# Editing an antibody Fv against an S-phase kinase-associated protein

The target is an S-phase kinase-associated protein from asterids, possibly a single domain of it.

Target sequence: MSSSKTIVLRSSDGETFVVDEVVAVESQTIKHMIEDGCADTSIPLPNVTSKILSKVIEYCKKHVETPNSDERSLKRILNPLILTL

Starting Fv: VH: EVQLQESGPSLVKPSQTLSLTCSVTGDPATVLTLSWIRKFPGNKLEYMGYIRNRGSTGYHPSLKSRISITRDTSKNQYYLQLNSVTTEDTATYYCASTRYNVWGAGTTVTVSS VL: DIVLTQSPATLSVTPGDSVSLSCRASQSVAVLLHWYQQKSHESPRLLIKYAKVRESGIPSRFSGSGSGTDFTLSINSVETEDFGMYFCQQSETNSRTFGGGTKLEIK

The site spans strand residues Thr6, Ile7, Val8, Arg10 and Val18, nearby Lys5 and Glu21, and an acidic helix and loop running from Ile34 to Ser42. Binder residues are marked HC or LC, for heavy or light chain, and unmarked residues are the target's. Numbering is sequential along each chain.

All structures and outcomes here are computed predictions, and real binding may differ. Each candidate is compared with the parent, the best design so far.

## CDR-H1 and CDR-H2 at the acidic loop

Candidate 1 combines HC p.Leu32Ile with LC p.Val53Tyr, and predicted affinity is far lower. HC Leu32 only grazes Ile34 through Gly37, as LC Val53 does Thr6 and Val18. The candidate cannot be placed reliably on the target, and such faint contacts do not explain why.

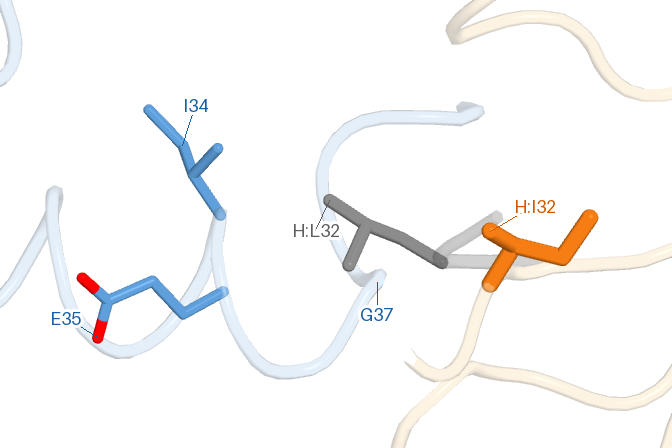
HC p.Leu32Ile overlaid on the parent's pose, with the old side chain gray, the new one orange, and target Ile34, Glu35 and Gly37 blue. In every panel, a dashed line is a polar contact in that particular model; only those that persist from model to model count as bonds in the text.

Candidate 2, HC p.Arg52Tyr with HC p.Tyr100Arg, gives a large predicted loss. HC Arg52 forms a salt bridge with Asp40, hydrogen-bonds to the Gly37 backbone and rests against Cys38, while HC Tyr100 lies along Lys5. No dependable pose emerges, plausibly because one positive charge is removed beside an acid and another is added beside a lysine.

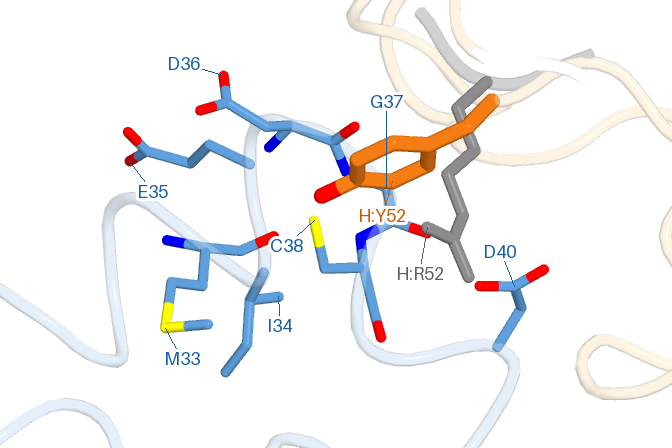
HC p.Arg52Tyr overlaid on the parent's pose, near target Gly37, Cys38 and Asp40.

With HC p.Asn53Gly and LC p.Leu32Thr, candidate 3 has much lower predicted affinity. HC Asn53 hydrogen-bonds to the backbone of Glu35 and Gly37, and LC Leu32 contacts Val8 and Ser42. The new arrangement is uncertain, but glycine has no side chain for bonding and threonine offers less nonpolar surface.

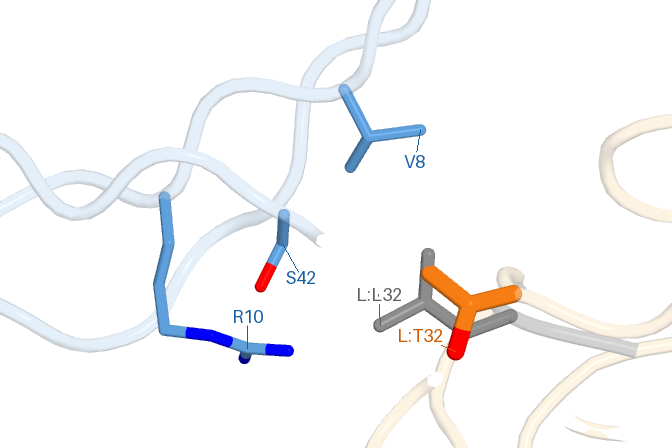
LC p.Leu32Thr beside target Val8, Arg10 and Ser42.

Candidate 4 carries HC p.Thr33Lys and LC p.Leu32Met, for a predicted loss. HC Lys33 trades threonine's hydrogen bond to the Gly37 backbone for a salt bridge with Asp40. LC Met32 keeps leucine's contacts and adds Thr41, while HC Asn53 loses contact with Asp36. Asp40 already pairs with HC Arg52 and LC Arg96, so another cation may add little.

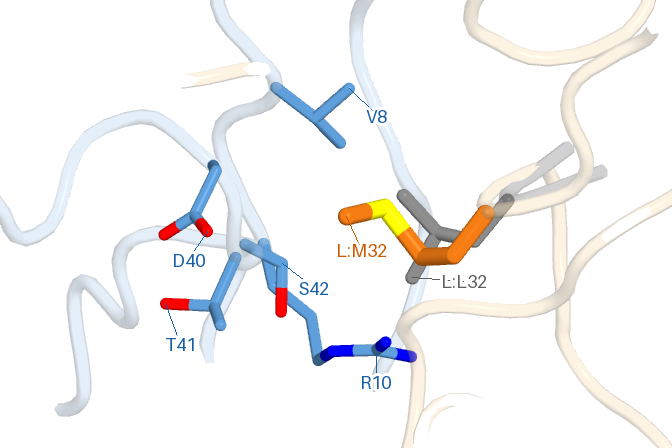
LC p.Leu32Met beside target Val8, Thr41 and Ser42.

## The heavy-chain arginines and the strand face

HC p.Arg99Val and LC p.Tyr50Leu bring a large predicted loss in candidate 5. In the parent, HC Arg99 of CDR-H3 pairs with Glu21 and touches Ala39, and LC Tyr50 of CDR-L2 covers Thr6, Ile7 and Val8. Losing the salt bridge may matter, but without a reliable pose or separate edits the cause stays open.

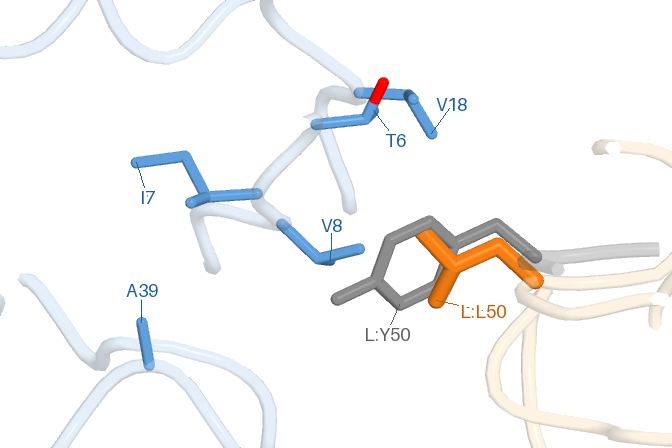
LC p.Tyr50Leu near target Thr6, Ile7 and Val8.

In candidate 6, HC p.Thr33Leu and HC p.Arg52Asn leave predicted affinity far lower. Both original residues hydrogen-bond to the Gly37 backbone and contact Asp40. Leucine lacks the hydroxyl and asparagine the charge, which may be why the modelled Fv finds no clear position.

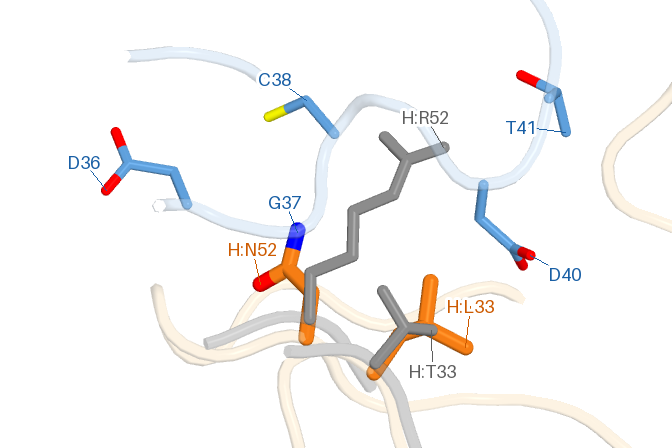
HC p.Arg52Asn and HC p.Thr33Leu around target Gly37, Cys38 and Asp40.

Candidate 7 pairs HC p.Arg52His with HC p.Arg99Gly, and the predicted loss is large. Its geometry is unresolved, but neither a mostly neutral histidine nor a glycine is likely to replace the salt bridges to Asp40 and Glu21.

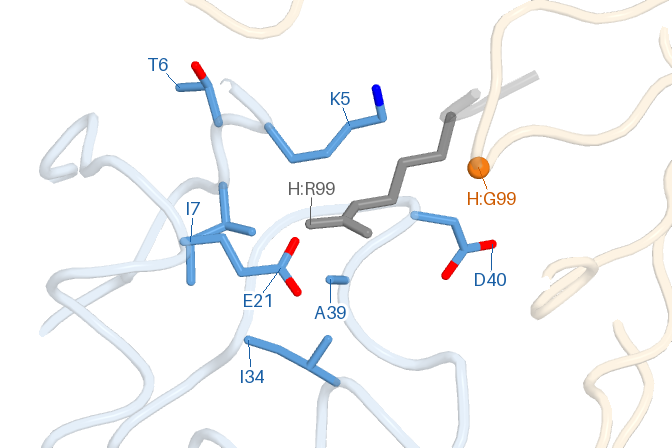
HC p.Arg99Gly overlaid on the parent's pose, near target Glu21 and Ala39.

Candidate 8 introduces HC p.Tyr100Val and LC p.Tyr50Trp, with predicted affinity about unchanged. LC Trp50 hydrogen-bonds to Thr6, including its backbone, keeps Ile7 and Val8, and reaches Val18 and Thr41. HC Val100, however, scarcely reaches Lys5. Elsewhere HC Asn53 gains a backbone hydrogen bond with Asp36, and HC Arg52 loses its bond to Gry37. These changes may cancel, and the parent stays.

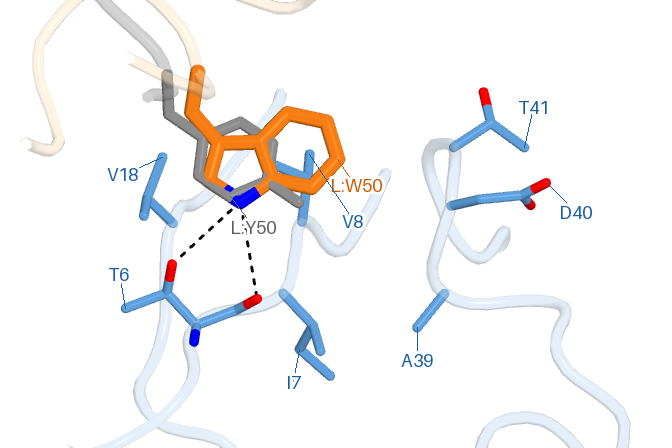
LC p.Tyr50Trp among target Thr6, Val8, Val18 and Thr41.

For candidate 9, with HC p.Arg52Ser and HC p.Arg99His, predicted affinity is much lower. No trustworthy pose results. As in candidate 7, shorter and largely uncharged residues replace both arginines, suggesting that reach and charge toward Asp40, Glu21 or both matter.

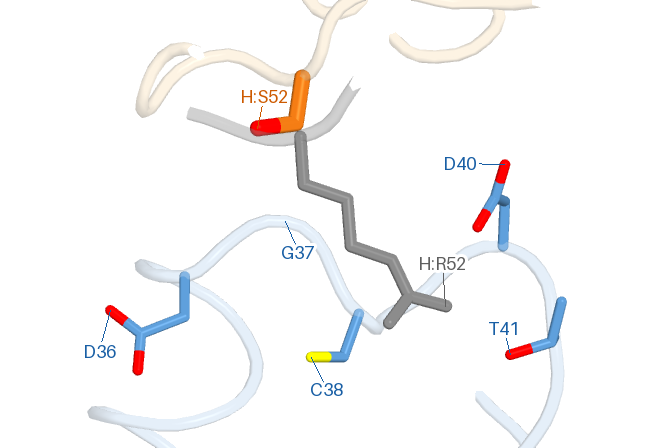
HC p.Arg52Ser near target Gly37, Cys38 and Asp40.

## Around the helix end

Candidate 10 combines HC p.Leu32Tyr with HC p.Thr33His, and predicted affinity is higher. HC Tyr32 settles against Ile34 and Glu35, which leucine only skims. HC His33 stays against Asp40 and hydrogen-bonds to it, replacing threonine's bond to Gly37. The LC Ser91 backbone also gains a hydrogen bond to Thr41. Better helix coverage and a polar partner for Asp40 may both contribute. Both edits carry forward in the new parent.

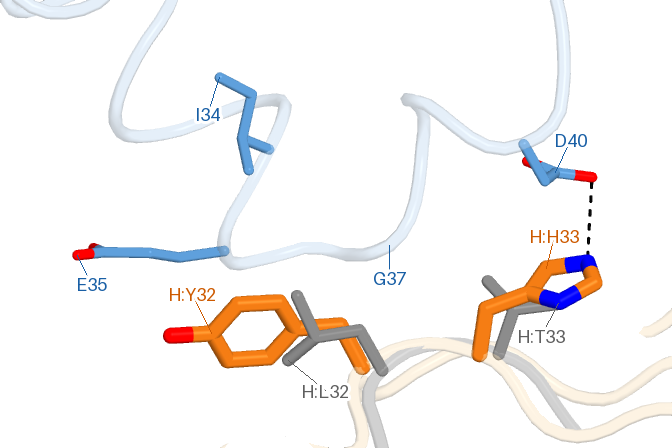
HC p.Leu32Tyr and HC p.Thr33His with target Ile34, Glu35, Gly37 and Asp40.

Candidate 11, HC p.Asn53Thr with LC p.Ala30Leu, shows a large predicted loss. HC Asn53 in this parent bonds to the Glu35 backbone and touches Asp36, while LC Ala30 only brushes Arg10 and Thr16. Branched threonine may fit poorly or leucine may crowd the edge, but there is no reliable structure to decide.

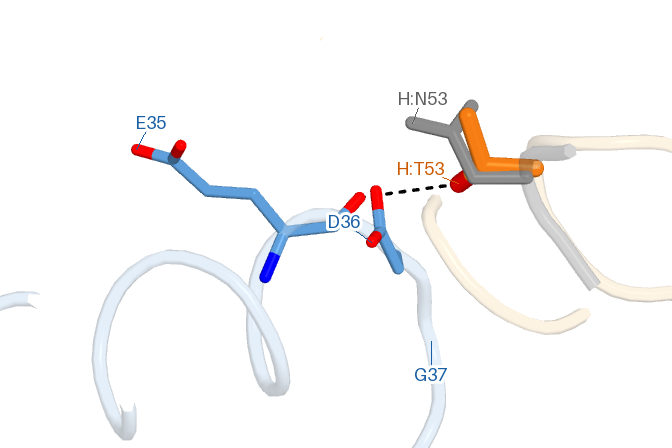
HC p.Asn53Thr beside target Glu35, Asp36 and Gly37.

HC p.Tyr32Glu and HC p.Arg99Lys make predicted affinity far lower in candidate 12. The placement is uncertain. Glutamate replaces the ring against Ile34 and Glu35 and probably repels this acidic stretch, while lysine keeps the charge facing Glu21 but lacks arginine's broad hydrogen-bonding group.

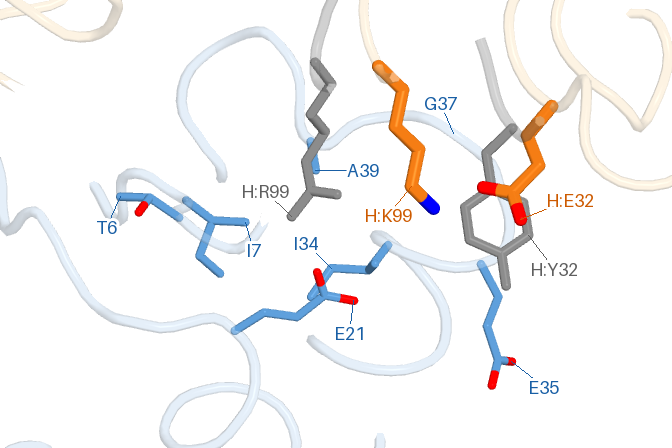
HC p.Arg99Lys and HC p.Tyr32Glu with target Glu21, Ile34 and Glu35.

Candidate 13 carries HC p.Asn53Tyr and LC p.Val31Ser, at a large predicted loss. The edits remove the amide that bonds to the Glu35 backbone and a nonpolar partner of Val8. Either could account for the lack of a settled pose.

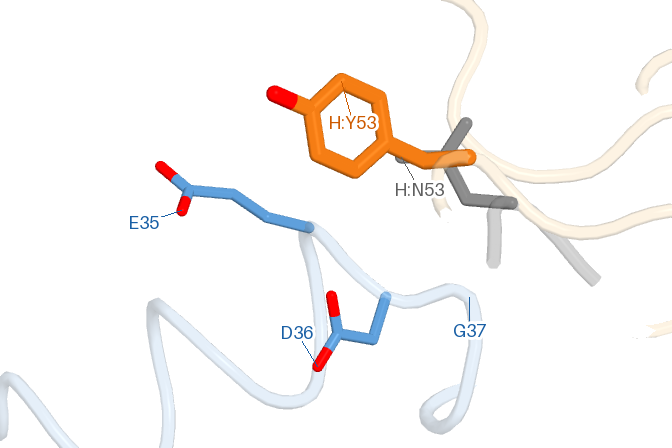
HC p.Asn53Tyr beside target Glu35, Asp36 and Gly37.

With HC p.Asn53Arg and LC p.Arg54Val, candidate 14 is about level in predicted affinity. HC Arg53 still touches Asp36 but lacks the Glu35 bond, and neither residue at LC position 54 steadily contacts the target. That bond thus seems dispensable, perhaps because a cation suits the acidic surroundings. Neither edit is kept.

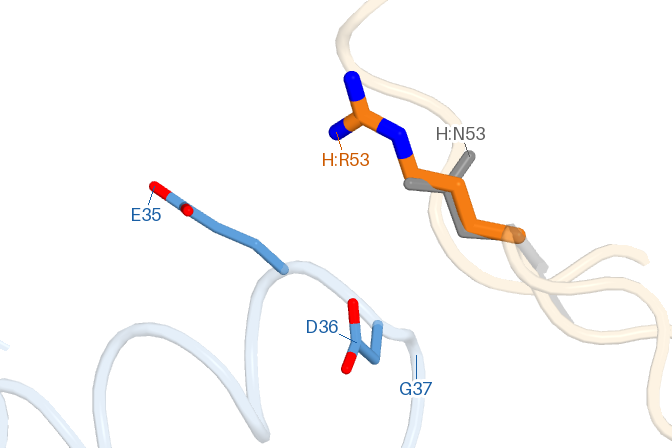
HC p.Asn53Arg beside target Glu35, Asp36 and Gly37.

## From Lys5 across the strand to Asp40

Candidate 15 introduces HC p.Tyr100Glu and LC p.Tyr50Val, for a predicted gain. HC Glu100 turns a packing contact with Lys5 into a salt bridge. LC Val50 keeps only Val18, giving up tyrosine's contacts with Thr6 through Val8 and its hydrogen bond, in this parent, to the Thr6 backbone. The charge pair plausibly outweighs those losses, though neither edit is tested alone. This candidate becomes the parent.

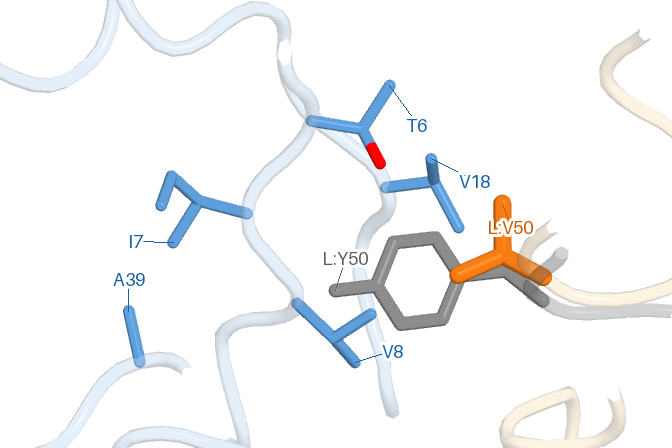
LC p.Tyr50Val near target Thr6, Val8 and Val18.

In candidate 16, HC p.His33Leu and LC p.Val31Asn leave predicted affinity far lower. HC Leu33 touches Gly37 and Asp40 without histidine's hydrogen bond, and LC Asn31 largely gives up valine's contact with Val8. HC Arg52 also loses its Asp40 salt bridge, and LC Leu32 parts from Thr41 and Ser42, suggesting a looser hold along the loop.

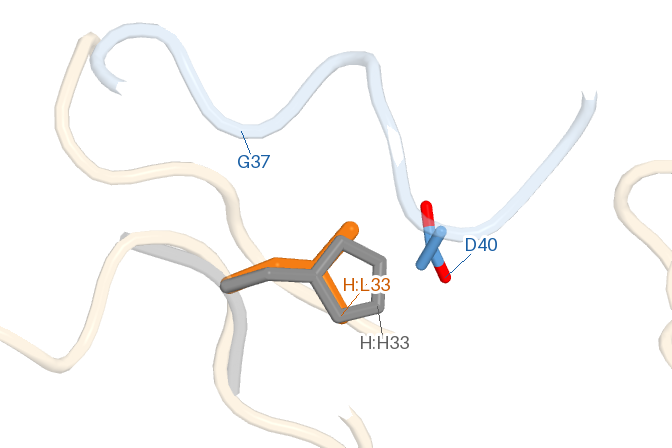
HC p.His33Leu beside target Gly37 and Asp40.

Candidate 17 pairs HC p.Arg52Asn with HC p.Glu100Arg, and predicted affinity is lower. HC Asn52 keeps the Gly37 backbone bond but loses Cys38 and the Asp40 salt bridge, while HC Arg100 puts like charge beside Lys5. HC His33 loses its bond to Asp40, and light-chain contacts with Val8 and Thr41 thin out. New heavy-chain contacts along Asp36 to Cys38 apparently do not compensate.

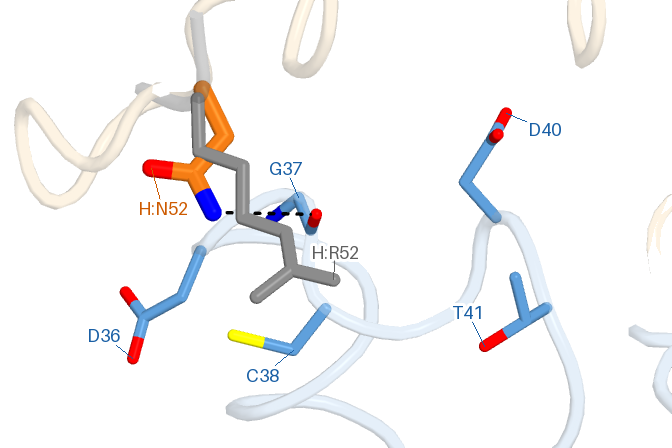
HC p.Arg52Asn near target Gly37, Cys38 and Asp40.

## The whole interface

Candidate 15 is the best overall, carrying HC p.Leu32Tyr, HC p.Thr33His, HC p.Tyr100Glu and LC p.Tyr50Val. Its predicted affinity is far higher than the starting design's, with moderate confidence in the modelled interface.

Its sequence: VH: EVQLQESGPSLVKPSQTLSLTCSVTGDPATVYHLSWIRKFPGNKLEYMGYIRNRGSTGYHPSLKSRISITRDTSKNQYYLQLNSVTTEDTATYYCASTRENVWGAGTTVTVSS VL: DIVLTQSPATLSVTPGDSVSLSCRASQSVAVLLHWYQQKSHESPRLLIKVAKVRESGIPSRFSGSGSGTDFTLSINSVETEDFGMYFCQQSETNSRTFGGGTKLEIK

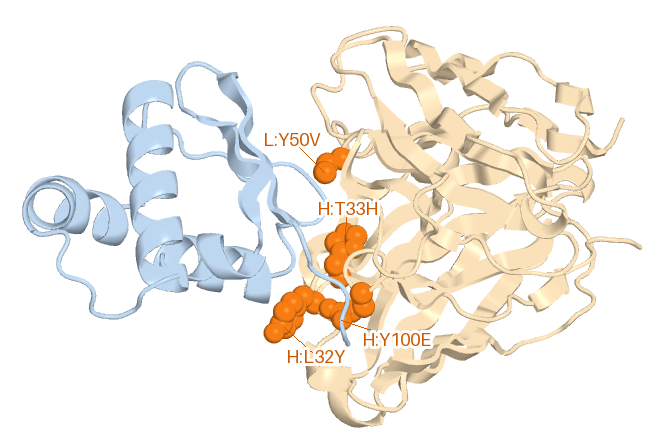
The whole complex, with the target pale blue, the binder pale orange and side chains that differ from the start as orange spheres.

The predictions favor matched charges: HC Arg52 and LC Arg96 at Asp40, HC Arg54 at Asp36, HC Arg99 at Glu21, HC Glu100 at Lys5 and LC Glu92 at Arg10. Of these, HC Arg54, LC Glu92 and LC Arg96 rest on modelled contacts alone. Also favored are an aromatic residue at HC 32 against the helix, a compact hydrogen-bonding residue at HC 33, and nonpolar side chains at LC 31 and LC 32 over Val8. HC 53 accommodates asparagine or arginine, and LC 50 need not be aromatic.

Because every edit comes paired, these preferences are inferences. The predictions argue against replacing HC Arg52 or HC Arg99, putting leucine or lysine at HC 33, making the light-chain partners of Val8 polar, and placing like charges beside Lys5 or the acidic helix end.